Designing a nanobody against a Filifactor DUF1934 protein

A phenylalanine stood out on the target, a DUF1934 domain-containing protein from Filifactor: side chains from all three binding loops (CDRs) of the starting nanobody gathered around it. Every structure and outcome here came from computer prediction, and none was confirmed by experiment.

Target sequence: MQDALIKIKTTQFLSNQKEPEVMEFVTQGKAVCKKNSVYLEYKESELSGLQGTTTILKFVDSGEIKLKRFGNQTSDMVFAKGKRFKTKYRTEYGTMSMEILTKDISVDILENPFDVRAVIQYDISVKDFFEGRNEMIIQAKKI

Starting nanobody: DVQLVESGGGLVQPGGSLRLSCAASESTFSITSYAWYRQGPGEQRELVAVINGKGKTVYADSVKGRFTISRDNAKNMVYLLMSNLRPEDTAVYYCNRFLRGPWGQGTQVTVSS

Predicted structure:
């Protein structure tokens, strides 16, 4: 486990707004390189709306990206190009399903020097309550 | 740019009532889904209720029948009417756009005799 400088930029596009909403922050987190995967771990920022939450990103050789959040918020997401992932938004009553459609993924990983750049384009929906198109840009370099 | 200001918290006895208010300053209020969340001591923040732009609502089981979320599109206000309050309802209550950030300071609700 090594220290990494991690930059996250999320752009959310809503059909009823002229300008997308952009969140961007830089944080120091941890990076782990394993045989078939790379892990990034970082604490979320107030700017992301997830303060008190830790995020783990797993970049798998297949090109999938797995995201887990824990702390003040708990979630589990899988991004795979052209795939729909269905998960529950954590509530006490279990009636709300969140669907994630990954439109595209681009991942570039270098080992020496360590350099990760990923772009995920995806749609999130919760029937009747939310629909948004998102772009997440993830950049990480070892310190 | 978007500001959400919670108010109306306080100390109340078990069985009492409070109405929380959330003032939102955004042009898309009437089509935006809003939610109330709460975080008790040592607990994860949890969804309490959500309301969409057409007034459809969903509630956590722990508050169903006791709490009512509502909105006033003319005033850009979201409300949480809490009735028959229990000590377990003690928490900081947050208003936010559903599935969006950032978080405000919240308003403290304390239910104690």
């Amino acid at each position: 486990m090594q220290d990494a400088l991690i930059k996250i930029k999320t752009t959310q596009f809503l059909s009823n707004q002229k300008e997308p909403e952009v969140m961007e922050f830089v944080t120091q987190g941890k990076a782990v390189c394993k045989k078939n995967s790379v892990y990034l771990e970082y604490k979320e920022s107030e700017l992301s709306g997830l303060q008190g939450t830790t995020t783990i990103l797993k970049f798998v050789d297949s090109g999938e990206i797995k995201l887990k959040r824990f702390g003040n918020q708990t979630s589990d997401m899988v991004f795979a190009k052209g795939k729909r992932f269905k998960t529950k938004y954590r509530t006490e009553y279990g009636t709300m399903s969140m669907e994630i459609l990954t439109k595209d993924i681009s991942v570039d990983i270098l080992e020496n020097p360590f350099d990760v750049r990923a772009v995920i384009q995806y749609d999130i929906s919760v029937k009747d309550f939310f629909e948004g198109r998102n772009e997440m840009i993830i950049q990480a370099k070892k310190i | 740019d978007v500001q959400l200001v919670e108010s109306g918290g306080g100390l109340v006895q078990p069985g009492g009532s409070l109405r929380l208010s959330c003032a939102a300053s955004e042009s898309t209020f009437s089509i935006t889904s809003y939610a109330w969340y709460r975080q008790g001591p040592g607990e994860q923040r949890e969804l309490v209720a959500v309301i969409n732009g057409k007034g459809k609502t969903v509630y956590a089981d722990s508050v169903k029948g006791r709490f009512t979320i509502s909105r006033d599109n003319a005033k850009n206000m979201v409300y949480l009417l809490m009735s028959n309050l229990r000590p377990e309802d003690t928490a900081v209550y947050y208003c936010n756009r559903f599935l969006r950030g950032p978080w405000g300071q919240g308003t403290q609700v304390t239910v104690s005799s």

That phenylalanine was F129. Residues are numbered sequentially along each chain, not by an antibody scheme. Each variant was made from, and compared with, the best design so far, called the incumbent.

The first mutation, R100H in CDR3, greatly reduced predicted binding. The arginine had hydrogen-bonded to target Q12, lain against L14 and F130, and formed a salt bridge with E21. Histidine is shorter and mostly uncharged, so it may have lacked the reach for those partners, but the variant could not be placed reliably on the target.

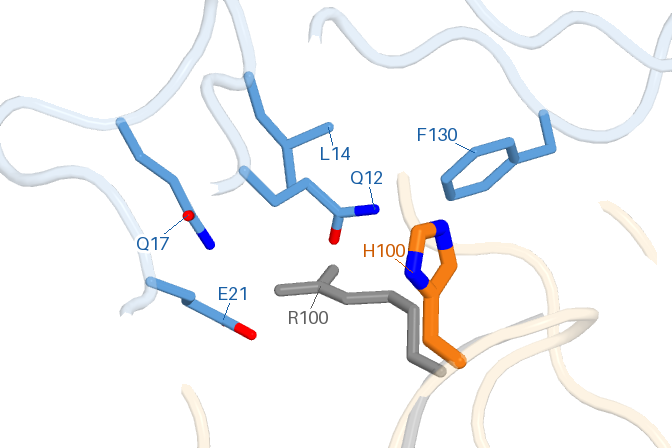
R100H laid onto the earlier design's pose near target Q12, L14, E21 and F130, with the old side chain gray, the new one orange and target residues blue. Here and below, any dashes link polar atoms that lie close in one sampled model; the text goes by what most predictions agree on, which may be fewer bonds.

Next door, L99V was predicted to bind more weakly. Leucine had rested against the rings of target Y89 and F130. No dependable pose emerged for valine, so a poor fit of its shorter, beta-branched side chain was only a possible explanation.

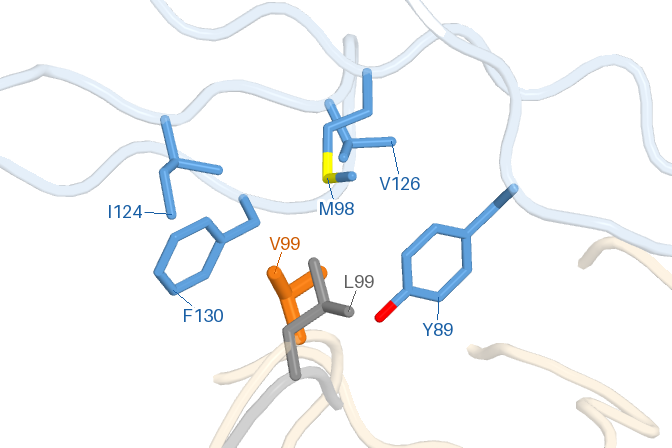
L99V beside target Y89, M98 and F130.

In CDR1, I31T increased predicted affinity and was carried forward. Isoleucine had simply leaned on target N16, whereas threonine hydrogen-bonded to it through both backbone and side chain. A hydroxyl probably suited this polar loop residue better than a hydrocarbon did.

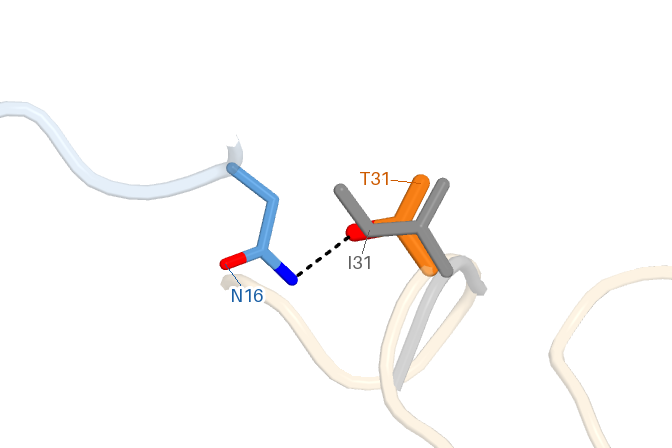
I31T beside target N16.

Back in CDR3, R100S underperformed in silico. In the new incumbent, arginine touched target L14 and F130, hydrogen-bonded to Q17 and paired with E21. Serine managed only a hydrogen bond to E21, apparently too little to replace the lost packing and charge pairing.

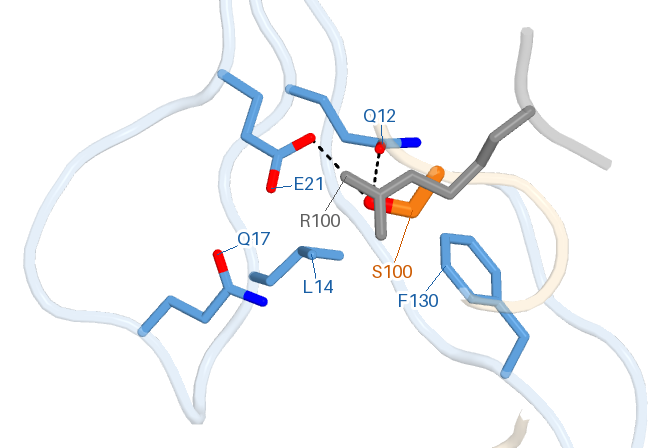
R100S near target L14, Q17, E21 and F130.

Combining S33V in CDR1 with R100S decreased predicted affinity sharply and left no reliable pose. Binder S33 had sat against target F129 and hydrogen-bonded to its backbone. Since R100S alone had cost less, valine probably added to the damage, perhaps because it brought bulk and no hydroxyl.

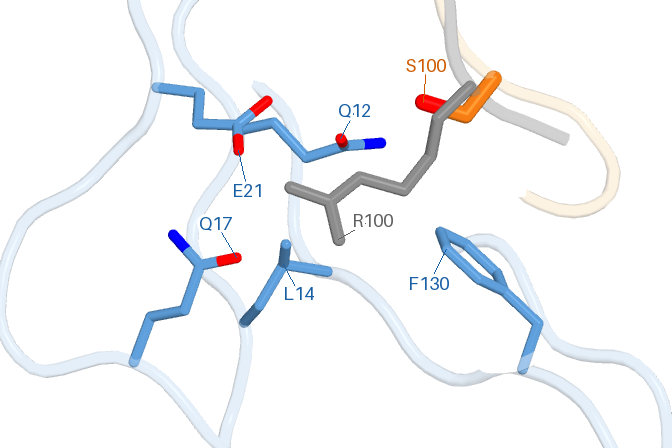
R100S from the double variant, laid onto the earlier design's pose near target L14, Q17, E21 and F130.

R100Y was expected to hurt binding. Tyrosine lay against target E21 without a salt bridge and gave up arginine's contacts with L14, Q17 and F130. A new hydrogen bond from binder Q44 to the backbone of target G71 evidently did not compensate.

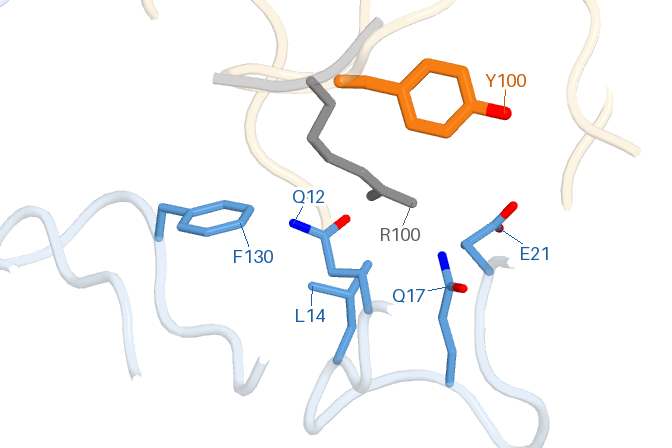
R100Y among target L14, Q17, E21 and F130.

With Y59R in CDR2, predicted binding improved, and the variant became the incumbent. Arginine kept tyrosine's packing and backbone-to-backbone hydrogen bond with target E92 and added a salt bridge to it. That charge pairing was the likeliest source of the gain, although binder D61 also picked up contacts with target R90, while binder T28 slipped off target Q17.

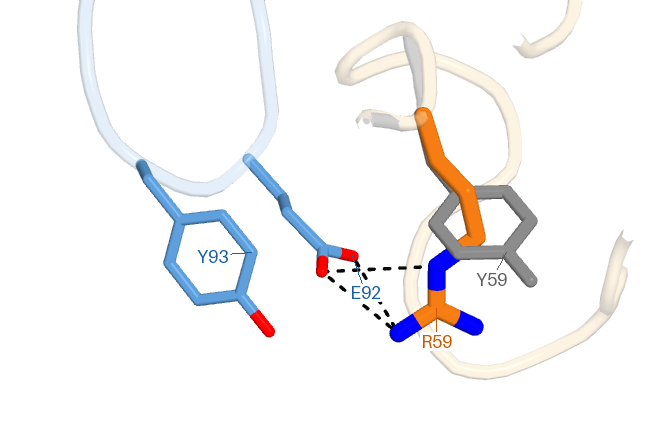
Y59R beside target E92 and Y93.

The variant carrying R59D and the CDR3 mutation R97Y was predicted to bind far more weakly. The arginines had formed salt bridges with target E92 and E21, respectively. Both positive charges disappeared, and aspartate may have repelled E92. There was no trustworthy pose to inspect, and the loss could not be assigned to either mutation alone.

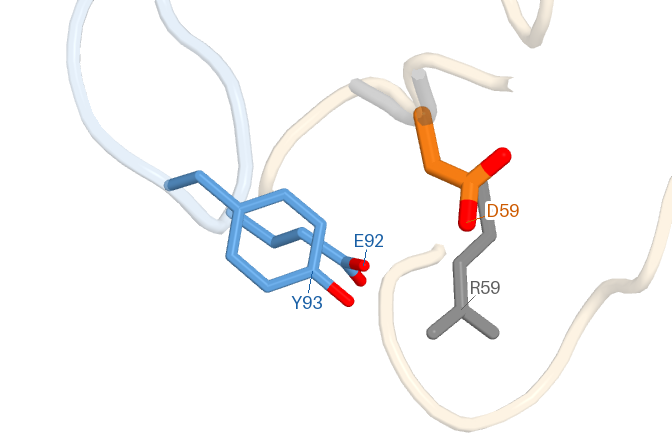
R59D laid onto the earlier design's pose near target E92 and Y93.

L99F reduced predicted binding. Leucine had contacted target M98 and F130, and phenylalanine reached Y89 and I124 as well. Some packing appeared elsewhere too, but binder T31 and R59 lost their backbone hydrogen bonds to target N16 and E92, and binder V58 left target T91. The larger ring may have gained local contact by shifting the rest of the nanobody.

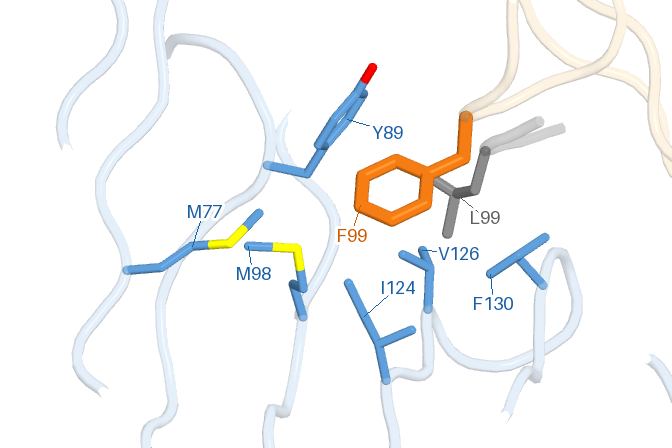
L99F among target Y89, M98, I124 and F130.

Predicted binding was essentially unchanged by T28S in CDR1, so the incumbent stayed. Threonine had only grazed target N16, and serine brushed N16 and Q17, suggesting that little depended on the methyl group. Binder D61 stopped packing against target R90 at no evident cost.

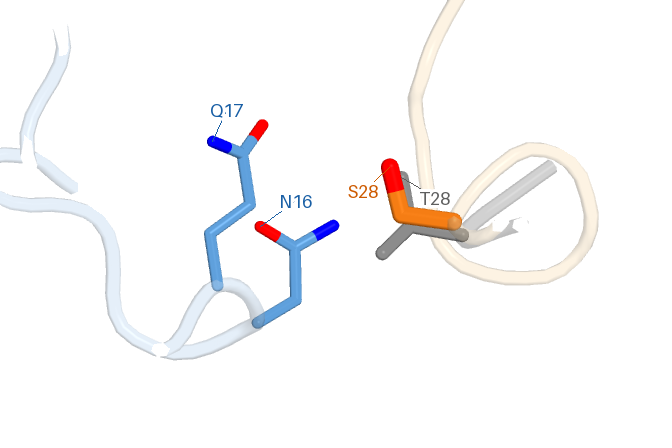
T28S near target N16 and Q17.

Together, L99P and R100Q outperformed the incumbent in silico, and both were kept. Proline preserved the contacts with target M98 and F130. Glutamine abandoned arginine's partners, settling against target I124 and hydrogen-bonding to N134. Binder F98 gained contact with target Y89, and binder T28 with target Q17, while binder D61 withdrew from target R90 and T91. Proline restricts the backbone and may have shaped CDR3 so that glutamine could find new partners, but neither mutation was tested alone.

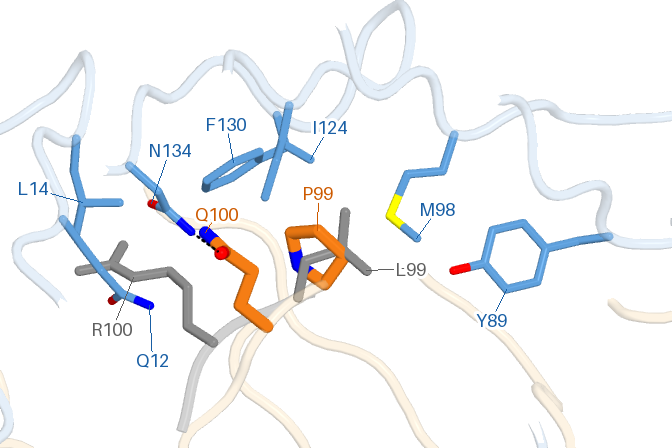
L99P and R100Q with target M98, I124, F130 and N134.

Predicted affinity decreased with R97S. Arginine had supplied the remaining salt bridge to target E21, and serine made no lasting contact. Hydrogen bonds from binder T32 to target N16 and from binder Q44 to the backbone of target G71 also vanished, so the charge pair may have helped steady the wider interface.

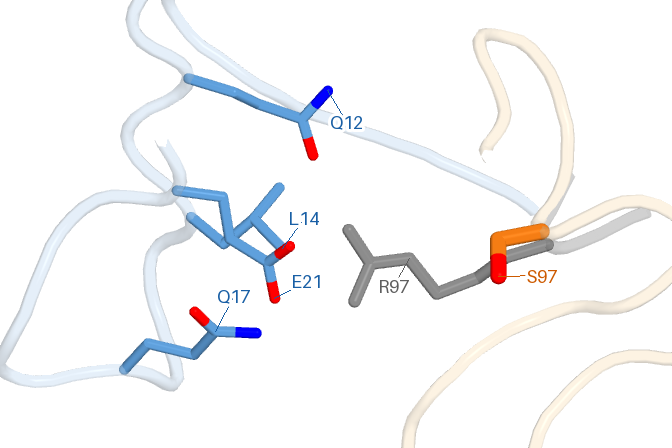
R97S near target Q12, L14, Q17 and E21.

T32S in CDR1 made no appreciable difference to predicted binding and was not adopted. Serine retained threonine's hydrogen bond to target N16, so the methyl group seemed dispensable.

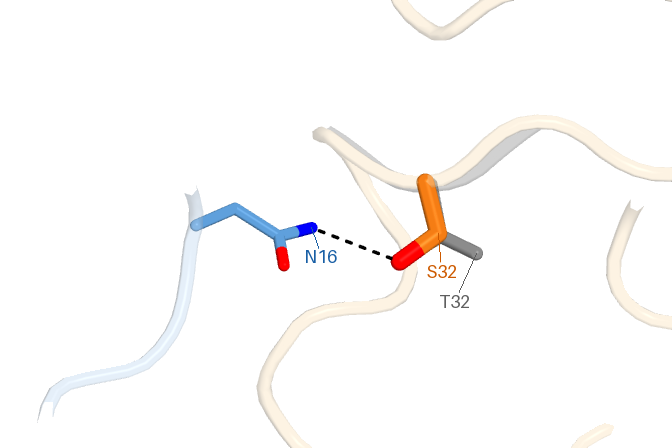
T32S beside target N16.

The pairing of T32I with V58A in CDR2 underperformed in silico. Isoleucine lost the hydrogen bond to target N16 and only skimmed L14 and Q17. Alanine still touched target T91 and F129 but no longer M96. Elsewhere, binder E26 approached the like-charged target E21, and binder D61 gained a hydrogen bond to the backbone of target E92. Either mutation, or both, could have caused the decline.

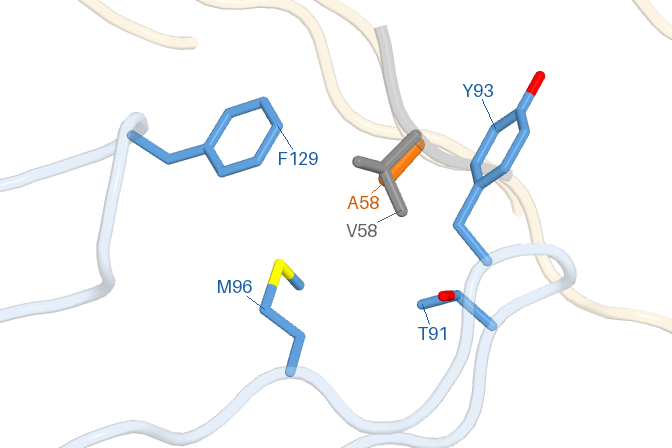
V58A among target T91, M96 and F129.

V58I was predicted to bind about as tightly as the incumbent, which was retained. Isoleucine also kept target T91 and F129 while losing M96. Loss of that methionine contact alone was therefore unlikely to explain the previous result.

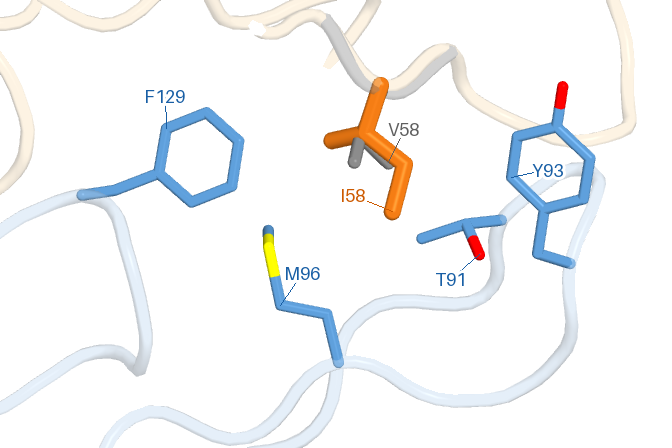
V58I among target T91, M96 and F129.

S33R was expected to hurt binding severely, and no credible pose was found. Serine had fitted against target F129 while hydrogen-bonding to its backbone. Taken with the variant containing S33V, this suggested a tight space suited to a small polar side chain.

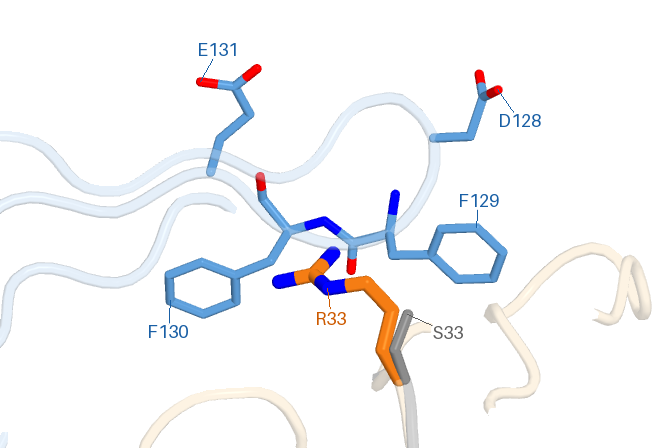
S33R laid onto the earlier design's pose near target D128, F129, F130 and E131.

The best design overall carried I31T, Y59R, L99P and R100Q. It was predicted to bind far more tightly than the starting nanobody, and its interface was modelled with confidence.

Final nanobody: DVQLVESGGGLVQPGGSLRLSCAASESTFSTTSYAWYRQGPGEQRELVAVINGKGKTVRADSVKGRFTISRDNAKNMVYLLMSNLRPEDTAVYYCNRFPQGPWGQGTQVTVSS

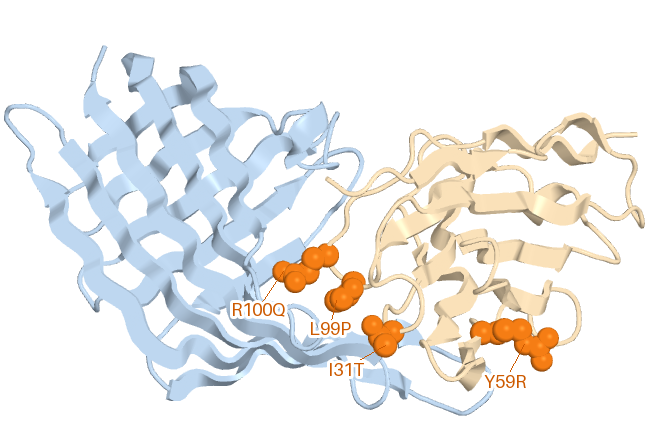
The whole final complex, with the target pale blue, the binder pale orange and side chains that differ from the start as orange spheres.

The predictions favored a binder that enclosed target F129 with S33, V50, N52, K56, V58 and F98, with K56 also pairing with target D128. Of these, only positions 33 and 58 were varied: small, polar serine was preferred at 33, and valine or isoleucine served at 58. Around that core, the predictions favored hydroxyl side chains at binder positions 31 and 32 for target N16, and arginines at binder positions 59 and 97 for target E92 and E21. In CDR3, P99 and Q100 did best as a pair, meeting target M98, F130, I124 and N134.

The changes to avoid, by these predictions, were larger side chains at binder position 33, removal of the positive charges at 59 and 97, and T32I combined with V58A. Lone swaps to valine or phenylalanine at 99, or to histidine, serine or tyrosine at 100, were also disfavored. Matching the target's polar groups and charges appeared to serve better than adding bulk.